# Mutations at the interface of an antibody Fv with a DUF3795 domain-containing protein

Target, a DUF3795 domain-containing protein from Bacillota: MKMPEKMEATMIAPCGVNCLACSAHVSNKKPCPGCRAPIEEITRKGCQNCANKQCAFEQGFQWCFQCSRFPCTRIKRLDQRYRQNYNVNLIQNGSDAKNDMDAFLQVQREFFACRSCGGIIDQHHQKCSECG

Starting Fv: VH: DVQLQESGPSLVKPSQTLSLTCSVTGDSITRGLWSWIRKFPGNRLEYMGYVASNGLTGYNPSLKSRISITRDTSKNQYYLDLNSVTTEDTATYYCANVAKGYWGQGTLVTVSA VL: DIVLTQSPATLSVTPGNSVSLSCRASQSVSDILHWYQQKSHESPRLLIKFAKKLVSGIPSRFSGSGSGTDFTLSINSVETEDFGMYFCQQFLLEPLTFGGGTKLEIK

The two are predicted to dock like this:
């Protein structure tokens, strides 16, 4: 899957995960539309029932970093898993997005763009979704 | 019971700063997004901006050079300052937590010489 | 900015009849759209969250449908207390925006 010209903020989950670089988006025959899509369009049950998304939306937040408790225990646990397994720092993502969303999106686009072919690097497999 | 109450002047002269207070009881402004919204004559609503539970602000770009939203968590109050007002800023001003459906009663502010 | 266009601007109805109010977005807002009622001299009252979720305390004659760009608020068997203004509002992208409203009035 090729990296789009402009990365949209709607592909960043409330918890800081980049849904554009998610395996369910880049590697599935039916790409995941991101966790902000209508629940019936989200194919992964874990994302349909995501506690982090539900918490943010019930408090009226678009993002977990709008919460006074950020980073909370639930976010710290998810961040630890992402740092250990995928070399992705979700707490830093939240902090960077809080500071400047447009700059954060540009950095995310550059970070996940394959230098060889311009494909999207699958964050979960750490390889280009287009060329391998 | 959650209650929001706007307070401030009902009449402001052009070029002055419109300053309003929202007093919140029954919930903490350290939870959720706390917003200012105005309703113009003719029933058009405009979302002006917010202060988040952690103090982060977001403003409508149409107002960004003139608007400031601040808060005092010890008083459970948040504030609107709108600079350099004109007669086109005449509106009913609401404080609100839109996602939870909490709205103040609204206060009419008239901008007139 | 995401523009929300509501139609009709005014809807006249005899109590007991059912109505549908339309809200169309200039781009997809997913299902992240809310519906409000505002009666004269009152603050807005939240009716429907996330396009379809009826708020606690709101009569079951109100319902919402749609996703993406086309949304509908339906009122089964309109009652006299239902007359007033109805607004849709999106919460997907900043700045948050409201529709221009539909006035529901007695025929």
């Amino acid at each position: 899957m090729k990296m789009p010209e402009k990365m949209e903020a709607t592909m960043i989950a409330p918890c800081g995960v980049n849904c554009l670089a998610c395996s369910a988006h880049v590697s599935n025959k039916k790409p995941c539309p991101g966790c902000r899509a209508p629940i019936e369009e989200i194919t992964r049950k874990g994302c349909q029932n995501c506690a982090n998304k539900q918490c943010a939306f019930e408090q009226g937040f678009q993002w977990c970093f709008q919460c006074s408790r950020f980073p909370c225990t639930r976010i710290k646990r998810l961040d630890q898993r992402y740092r250990q397994n995928y070399n992705v720092n979700l707490i830093q993502n939240g902090s960077d997005a809080k500071n400047d969303m447009d700059a954060f999106l540009q950095v995310q686009r550059e970070f996940f763009a394959c230098r060889s072919c311009g494909g999207i690097i699958d964050q979960h497999h750490q390889k280009c979704s287009e060329c391998g | 019971d959650v209650q929001l109450q706007e307070s401030g002047p009902s009449l402001v002269k052009p070029s002055q700063t419109l300053s309003l207070t929202c007093s919140v009881t029954g919930d903490s402004i350290t939870r959720g997004l706390w917003s200012w919204i105005r309703k113009f004559p003719g029933n058009r609503l405009e979302y002006m901006g917010y202060v988040a539970s952690n103090g982060l602000t977001g403003y409508n770009p149409s107002l960004k050079s003139r608007i400031s939203i601040t808060r005092d968590t010890s008083k459970n109050q948040y504030y609107l300052d709108l600079n350099s007002v004109t007669t086109e800023d005449t509106a009913t001003y609401y404080c609100a937590n839109v996602a939870k459906g909490y709205w103040g009663q609204g206060t009419l502010v008239t901008v007139s010489a | 900015d995401i523009v929300l266009t509501q139609s009709p601007a005014t809807l006249s109805v005899t109590p007991g009849n059912s109505v549908s109010l339309s809200c169309r977005a200039s781009q997809s807002v997913s299902d992240i759209l809310h519906w409000y009622q505002q009666k004269s001299h009152e603050s807005p009252r939240l009716l429907i969250k996330f396009a379809k979720k009826l708020v606690s305390g709101i009569p079951s004659r109100f319902s919402g449908s749609g996703s993406g760009t086309d949304f509908t608020l339906s009122i089964n068997s309109v009652e006299t207390e239902d007359f007033g203004m109805y607004f849709c509002q999106q919460f997907l992208l900043e700045p948050l925006t409201f529709g221009g409203g539909t006035k529901l009035e007695i025929k």

The site centered on target loop residues G60, F61 and Q62, flanked by the helical F57, F65 and Q66. The heavy chain covered G60, F61, F65 to S68 and K98, while the light chain met F57, the central loop, T10, R36, P38 and E40. All structures and effects on binding came from a predictive model and are presumably fair estimates, but none was measured.

Residues are numbered sequentially along each chain. Each variant was built on and compared with the best design so far, the template, and its mutations were carried forward only where stated.

## Light-chain F91L/E94N

Light-chain F91 lay against target G60, F61 and Q62, and E94 grazed target Q62 and Q66. The variant underperformed in silico. N94 hydrogen-bonded to target Q62, but L91 retained only a marginal contact with that residue. Reduced coverage of the loop may have outweighed the new bond.

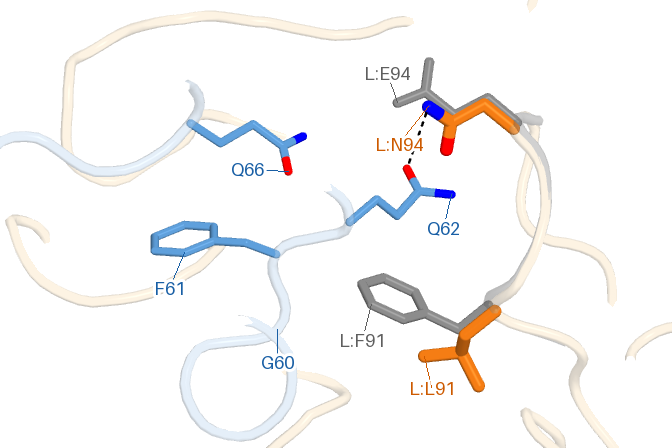
Light-chain F91L/E94N, with old side chains in gray, new ones in orange, and target G60, F61, Q62 and Q66 in blue. In every panel, a dashed line is a polar contact in that particular model; the discussion ignores those that don't recur across predictions.

## Light-chain L92A/L96V

Light-chain L92 contacted target T10 and R36 and bonded through its backbone to target Q62, which L96 only brushed. Shortening both leucines was predicted to be severely damaging. The complex could not be modelled reliably. Loss of nonpolar surface was a plausible cause, although neither mutation was examined alone.

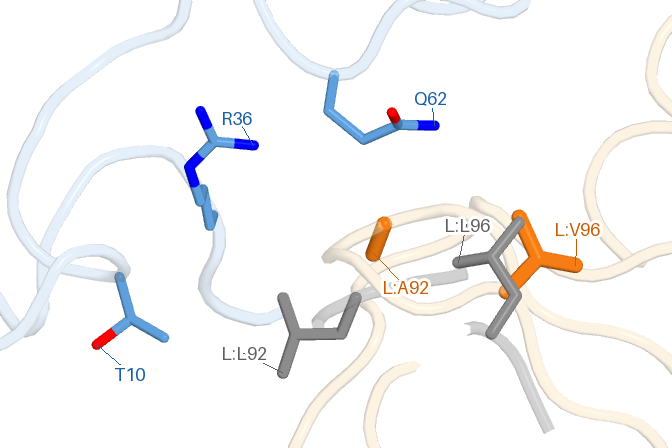
Light-chain L92A/L96V with target T10, R36 and Q62.

## Heavy-chain N54G with light-chain F91H

Heavy-chain N54 bonded to the backbone of target F65 and lay along Q66 to S68, while light-chain F91 covered the central loop. The pair was predicted to be tolerated, without clear gain. G54 made no lasting contact and heavy-chain S53 lost its bonds to the target backbone, but H91 hydrogen-bonded to the backbone of target G60. A gain on one chain may have offset losses on the other.

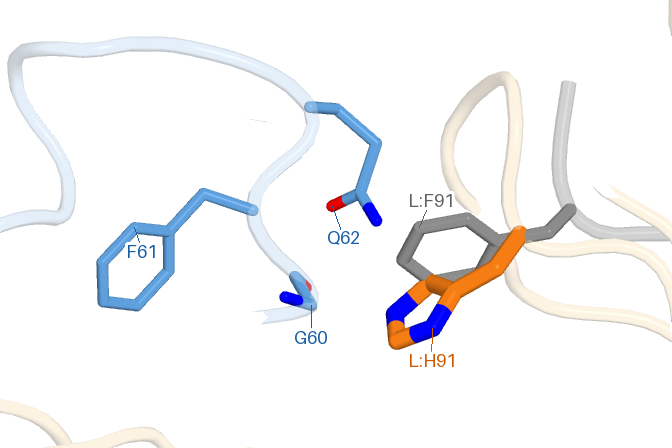
Light-chain F91H beside target G60, F61 and Q62.

## Heavy-chain S53Y with light-chain F91M

Heavy-chain S53 touched target F61 and hydrogen-bonded to the backbone of Q66 and S68; light-chain F91 rested on the central loop. Predicted affinity decreased sharply, and no dependable binding mode emerged. Tyrosine was perhaps too large for a position so close to the target backbone, though the methionine may have contributed.

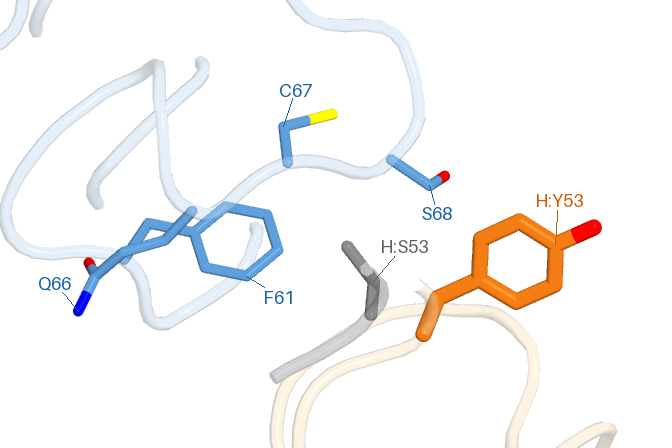
Heavy-chain S53Y with target F61, Q66, C67 and S68.

## Light-chain F91Q

The light-chain phenyl ring facing target G60, F61 and Q62 was exchanged for an amide. This variant far outperformed the starting design in silico and became the template.

Q91 stayed against target G60, hydrogen-bonded to the backbone of F57, and used its own backbone to bond to Q62. Light-chain S30 and L92 gained bonds to target A37 and R36, respectively, although heavy-chain S53 and N54 lost some contacts. Glutamine can both donate and accept hydrogen bonds, so it probably satisfied backbone groups that phenylalanine could only cover.

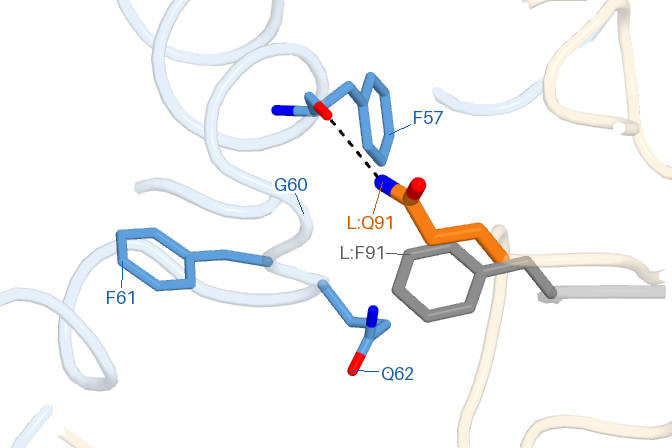
Light-chain F91Q among target F57, G60, F61 and Q62.

## Heavy-chain Y50E with light-chain L93P

Heavy-chain Y50 hydrogen-bonded to target Q66, and light-chain L93 leaned on target T10 and R36. The combination was computed to be highly unfavorable, leaving the placement of the Fv uncertain. Glutamate may have lacked the reach of tyrosine, or proline may have distorted CDR-L3.

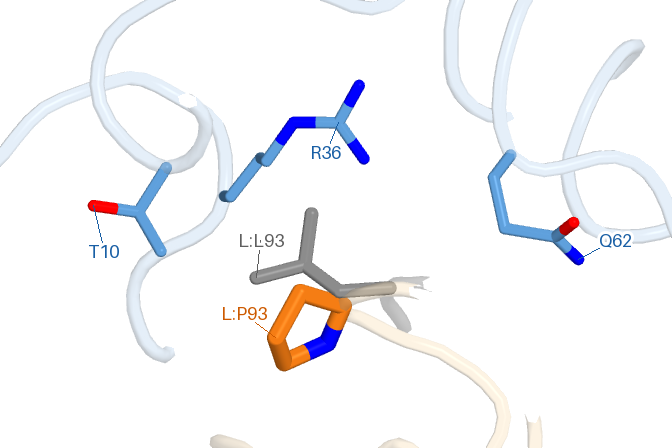
Light-chain L93P, superimposed on the template's pose, with target T10, R36 and Q62.

## Light-chain L93Q

Here the light-chain leucine adjoining target T10 and R36 was mutated alone. Predicted affinity decreased greatly, and the model settled on no reliable arrangement. Because glutamine is similar in size, the result suggested a need for nonpolar character, which would suit the methyl group of threonine and the aliphatic stem of arginine.

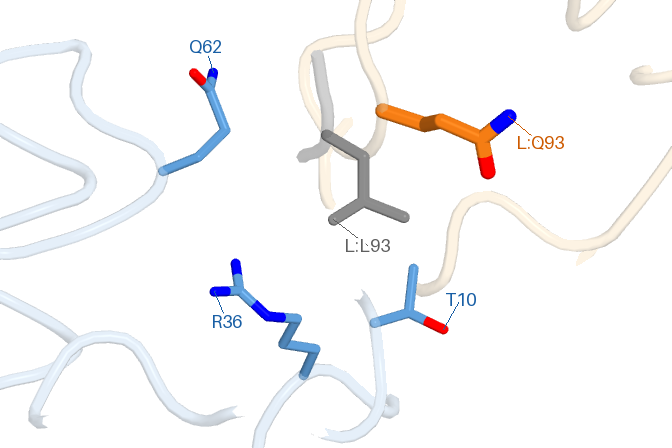
Light-chain L93Q near target T10, R36 and Q62.

## Light-chain I32M/L93H

Light-chain I32 sat against target F57, and L93 against target T10 and R36. The variant underperformed the template in silico. M32 preserved the F57 contact, whereas H93 only skimmed target T10 and Q62, and neighboring bonds to target R36 and A37 disappeared. These changes pointed toward the histidine without isolating its effect.

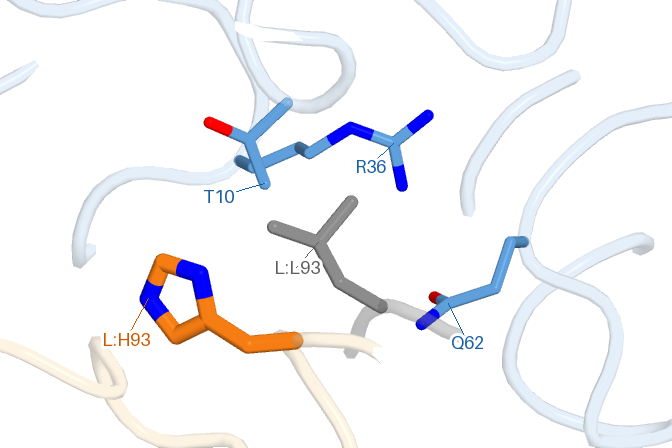
Light-chain L93H with target T10, R36 and Q62.

## Heavy-chain G32I/L56E

Heavy-chain G32 had no persistent partner, while L56 lay across target F65, Q66 and K98. These mutations were predicted to be very damaging. I32 reached target Q59 and E56 bonded to target Q66, but the contacts of position 56 with F65 and K98 vanished, with no salt bridge in return. Light-chain L92 and L93 also lost contacts. The new interactions apparently failed to replace the nonpolar packing.

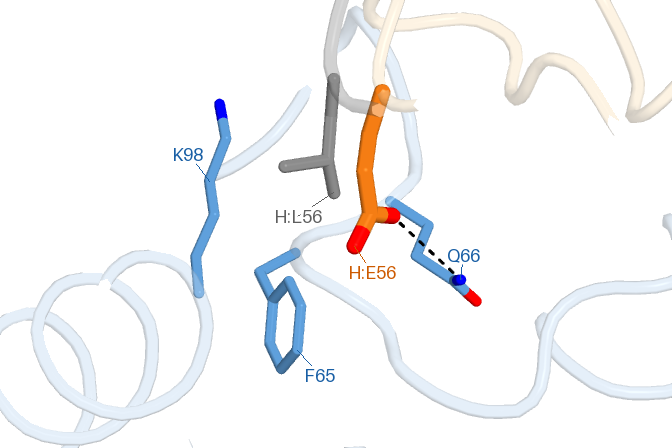
Heavy-chain L56E beside target F65, Q66 and K98.

## Light-chain L93T

Light-chain L93, in contact with target T10 and R36, was replaced by a shorter, β-branched residue. The mutation was computed to be strongly unfavorable. T93 made only glancing contact with target T10 and Q62 and no longer met R36, suggesting that it lacked both the reach and the hydrophobic surface of leucine.

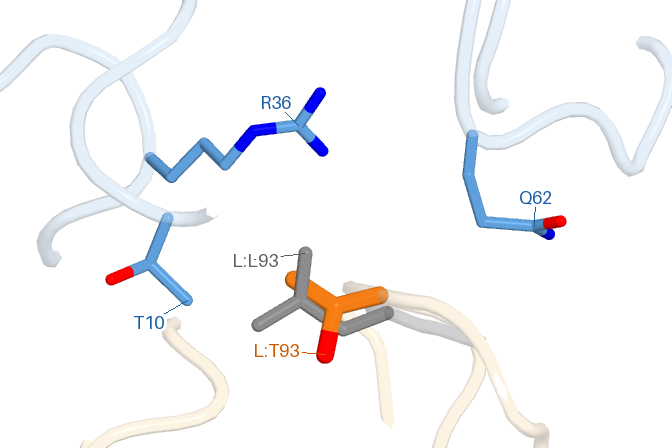
Light-chain L93T with target T10, R36 and Q62.

## Heavy-chain L33K/L56M

Heavy-chain L33 contacted target F61 and Q66, and L56 contacted target F65, Q66 and K98. In silico, the variant underperformed by a wide margin. M56 still met target F65 and K98, and K33 kept F61 while bonding to target Q62 and the G60 backbone. However, light-chain Q91 lost its hold on target F57 and G60. Lysine may have competed with it for the loop, although methionine's share was unresolved.

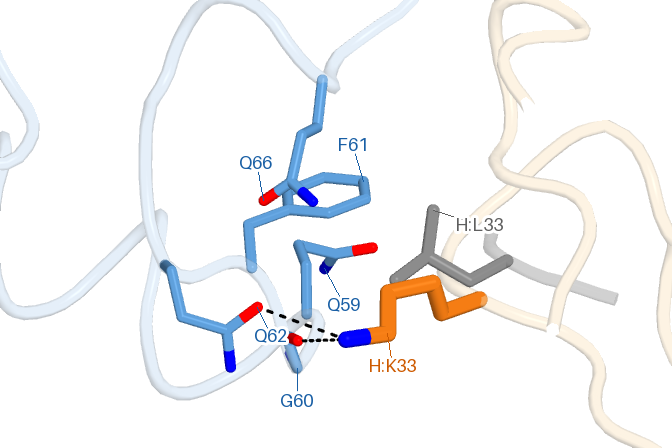
Heavy-chain L33K with target Q59 to Q62 and Q66.

## Heavy-chain L33Q with light-chain D31N

Heavy-chain L33 rested on target F61 and Q66, whereas light-chain D31 had no stable contact in the template. Predicted affinity increased, and both mutations were carried forward.

Q33 retained target F61, and N31 remained unengaged. Heavy-chain A52, S53 and N54 gained interactions with target Q66, including a restored bond from S53 to its backbone. Glutamine may have let CDR-H2 settle closer, but the mutated residues' own contacts did not explain the gain.

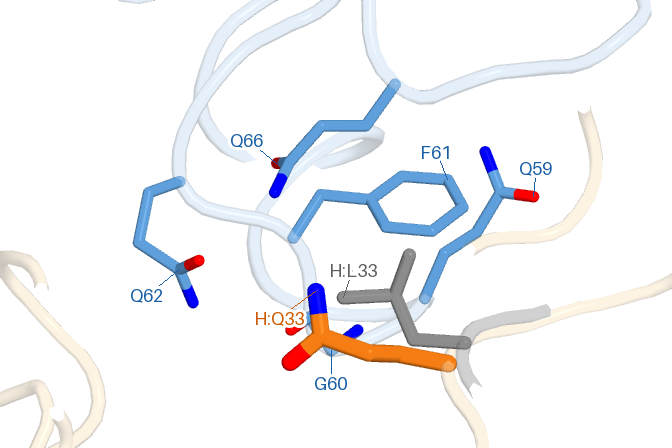
Heavy-chain L33Q beside target Q59 to Q62 and Q66.

## Light-chain S30G/K49Q

Light-chain S30 hydrogen-bonded to the backbone of target A37, and framework residue K49 formed a salt bridge with target E58. The pair was predicted to be advantageous and entered the template.

Both interactions were lost, with G30 merely skirting target R36 to P38 and Q49 finding no regular partner. Instead, light-chain N31 lay against target I39 and bonded to its backbone, and heavy-chain Q33 reached target G60. Glycine's flexibility may have allowed CDR-L1 to reposition, though removal of the lysine could also have mattered.

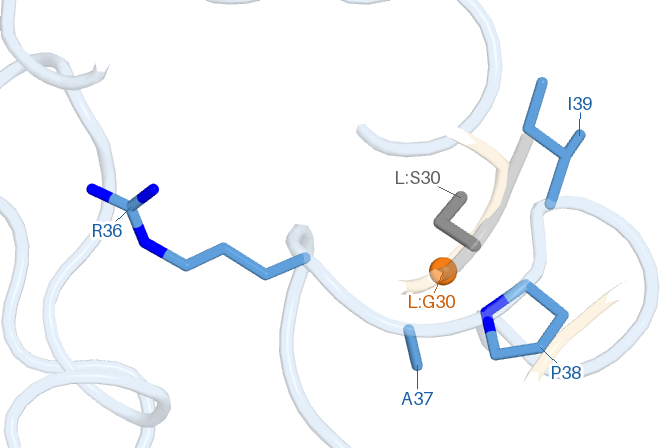
Light-chain S30G with target R36, A37, P38 and I39.

## Light-chain L96Q

In this template, light-chain L96 pressed against target Q62. Glutamine was computed to be unfavorable here. It touched target G60 and Q62 only lightly, and light-chain Q91 switched its bond from the backbone of target F57 to that of G60. Leucine probably supported Q62 better than a polar side chain could.

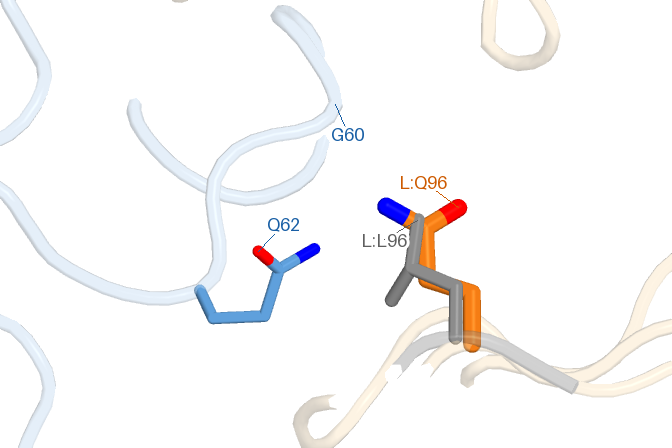
Light-chain L96Q near target G60 and Q62.

## Heavy-chain Q33L

Heavy-chain Q33, lying on target G60 and F61, was returned to the original leucine. Predicted affinity decreased. L33 kept the F61 contact but lost G60, perhaps because its shorter, branched chain followed the loop less closely. This reversion isolated a modelled benefit of glutamine.

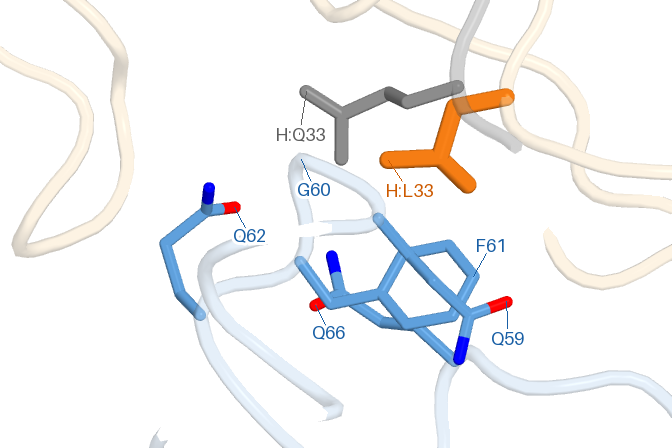
Heavy-chain Q33L with target Q59 to Q62 and Q66.

## Light-chain F50R

Light-chain F50 covered target F57 and E58. Predicted affinity was essentially unchanged by arginine, and the template was retained. R50 only grazed target E58, without a salt bridge. Heavy-chain Q33 gained a bond to target Q62, which may have compensated, and light-chain Q91 again traded target F57 for G60, so that switch was not necessarily costly.

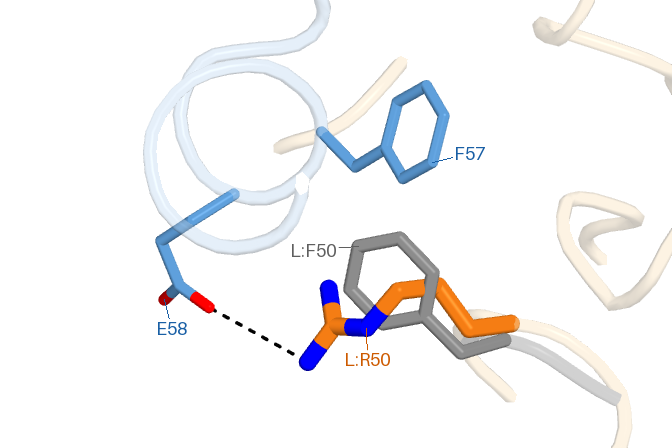
Light-chain F50R beside target F57 and E58.

## Light-chain I32M/L96E

Light-chain I32 and L96 contacted target F57 and Q62, respectively. The variant was predicted to be severely damaging. M32 kept its contact and E96 hydrogen-bonded to target Q62, but light-chain L92 lost its bond to target R36 and its contact with F57, and heavy-chain Q33 left target G60. Partial burial of a charge was a likely cost, although I32M was never examined alone.

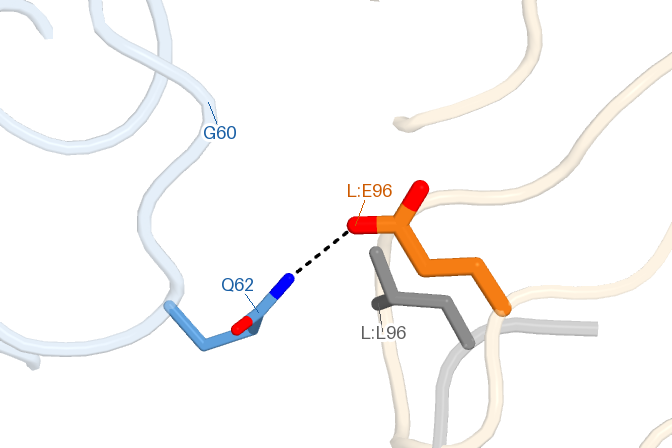
Light-chain L96E with target G60 and Q62.

## Heavy-chain L33Q with light-chain S30G/D31N/K49Q/F91Q

The best design overall carried these five mutations, had a confidently modelled interface, and far outperformed the starting Fv in silico.

Final Fv: VH: DVQLQESGPSLVKPSQTLSLTCSVTGDSITRGQWSWIRKFPGNRLEYMGYVASNGLTGYNPSLKSRISITRDTSKNQYYLDLNSVTTEDTATYYCANVAKGYWGQGTLVTVSA VL: DIVLTQSPATLSVTPGNSVSLSCRASQSVGNILHWYQQKSHESPRLLIQFAKKLVSGIPSRFSGSGSGTDFTLSINSVETEDFGMYFCQQQLLEPLTFGGGTKLEIK

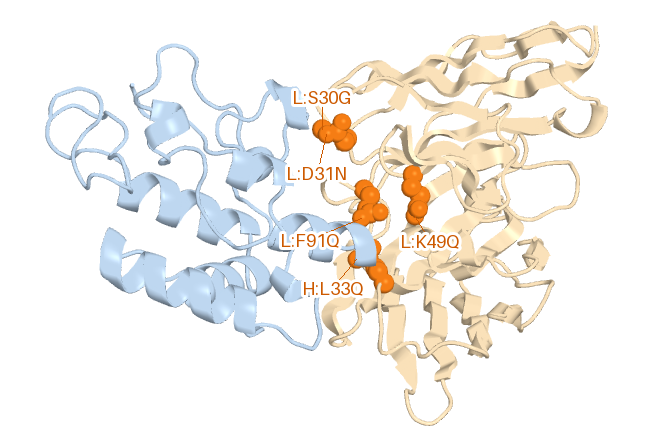
The whole final complex, with the target in pale blue, the Fv in pale orange, and side chains that differ from the start as orange spheres.

The predictions favored neutral polar side chains facing the target's backbone. The clearest case was light-chain Q91, which in the final design bonded to the backbone of target F57 and F61. Heavy-chain Q33 was preferred to leucine beside target G60 and F61. Small hydrogen-bonding residues at heavy-chain 53 and 54 followed target F65 to S68, with heavy-chain Y50 bonding to Q66. Light-chain N31 engaged target I39, although it, G30 and Q49 were each introduced only as part of a pair.

Around this polar center, the predictions favored leucines: most clearly light-chain L93 against target A9, T10 and R36 and light-chain L96 against target Q62. Paired mutations also supported keeping light-chain L92 against target R36 and F57, and heavy-chain L56 against target F65 and K98. The modelled outcomes argued against shortening these leucines or making them polar or charged, even in exchange for a hydrogen bond, and more tentatively against lysine at heavy-chain 33 or bulk at heavy-chain 53.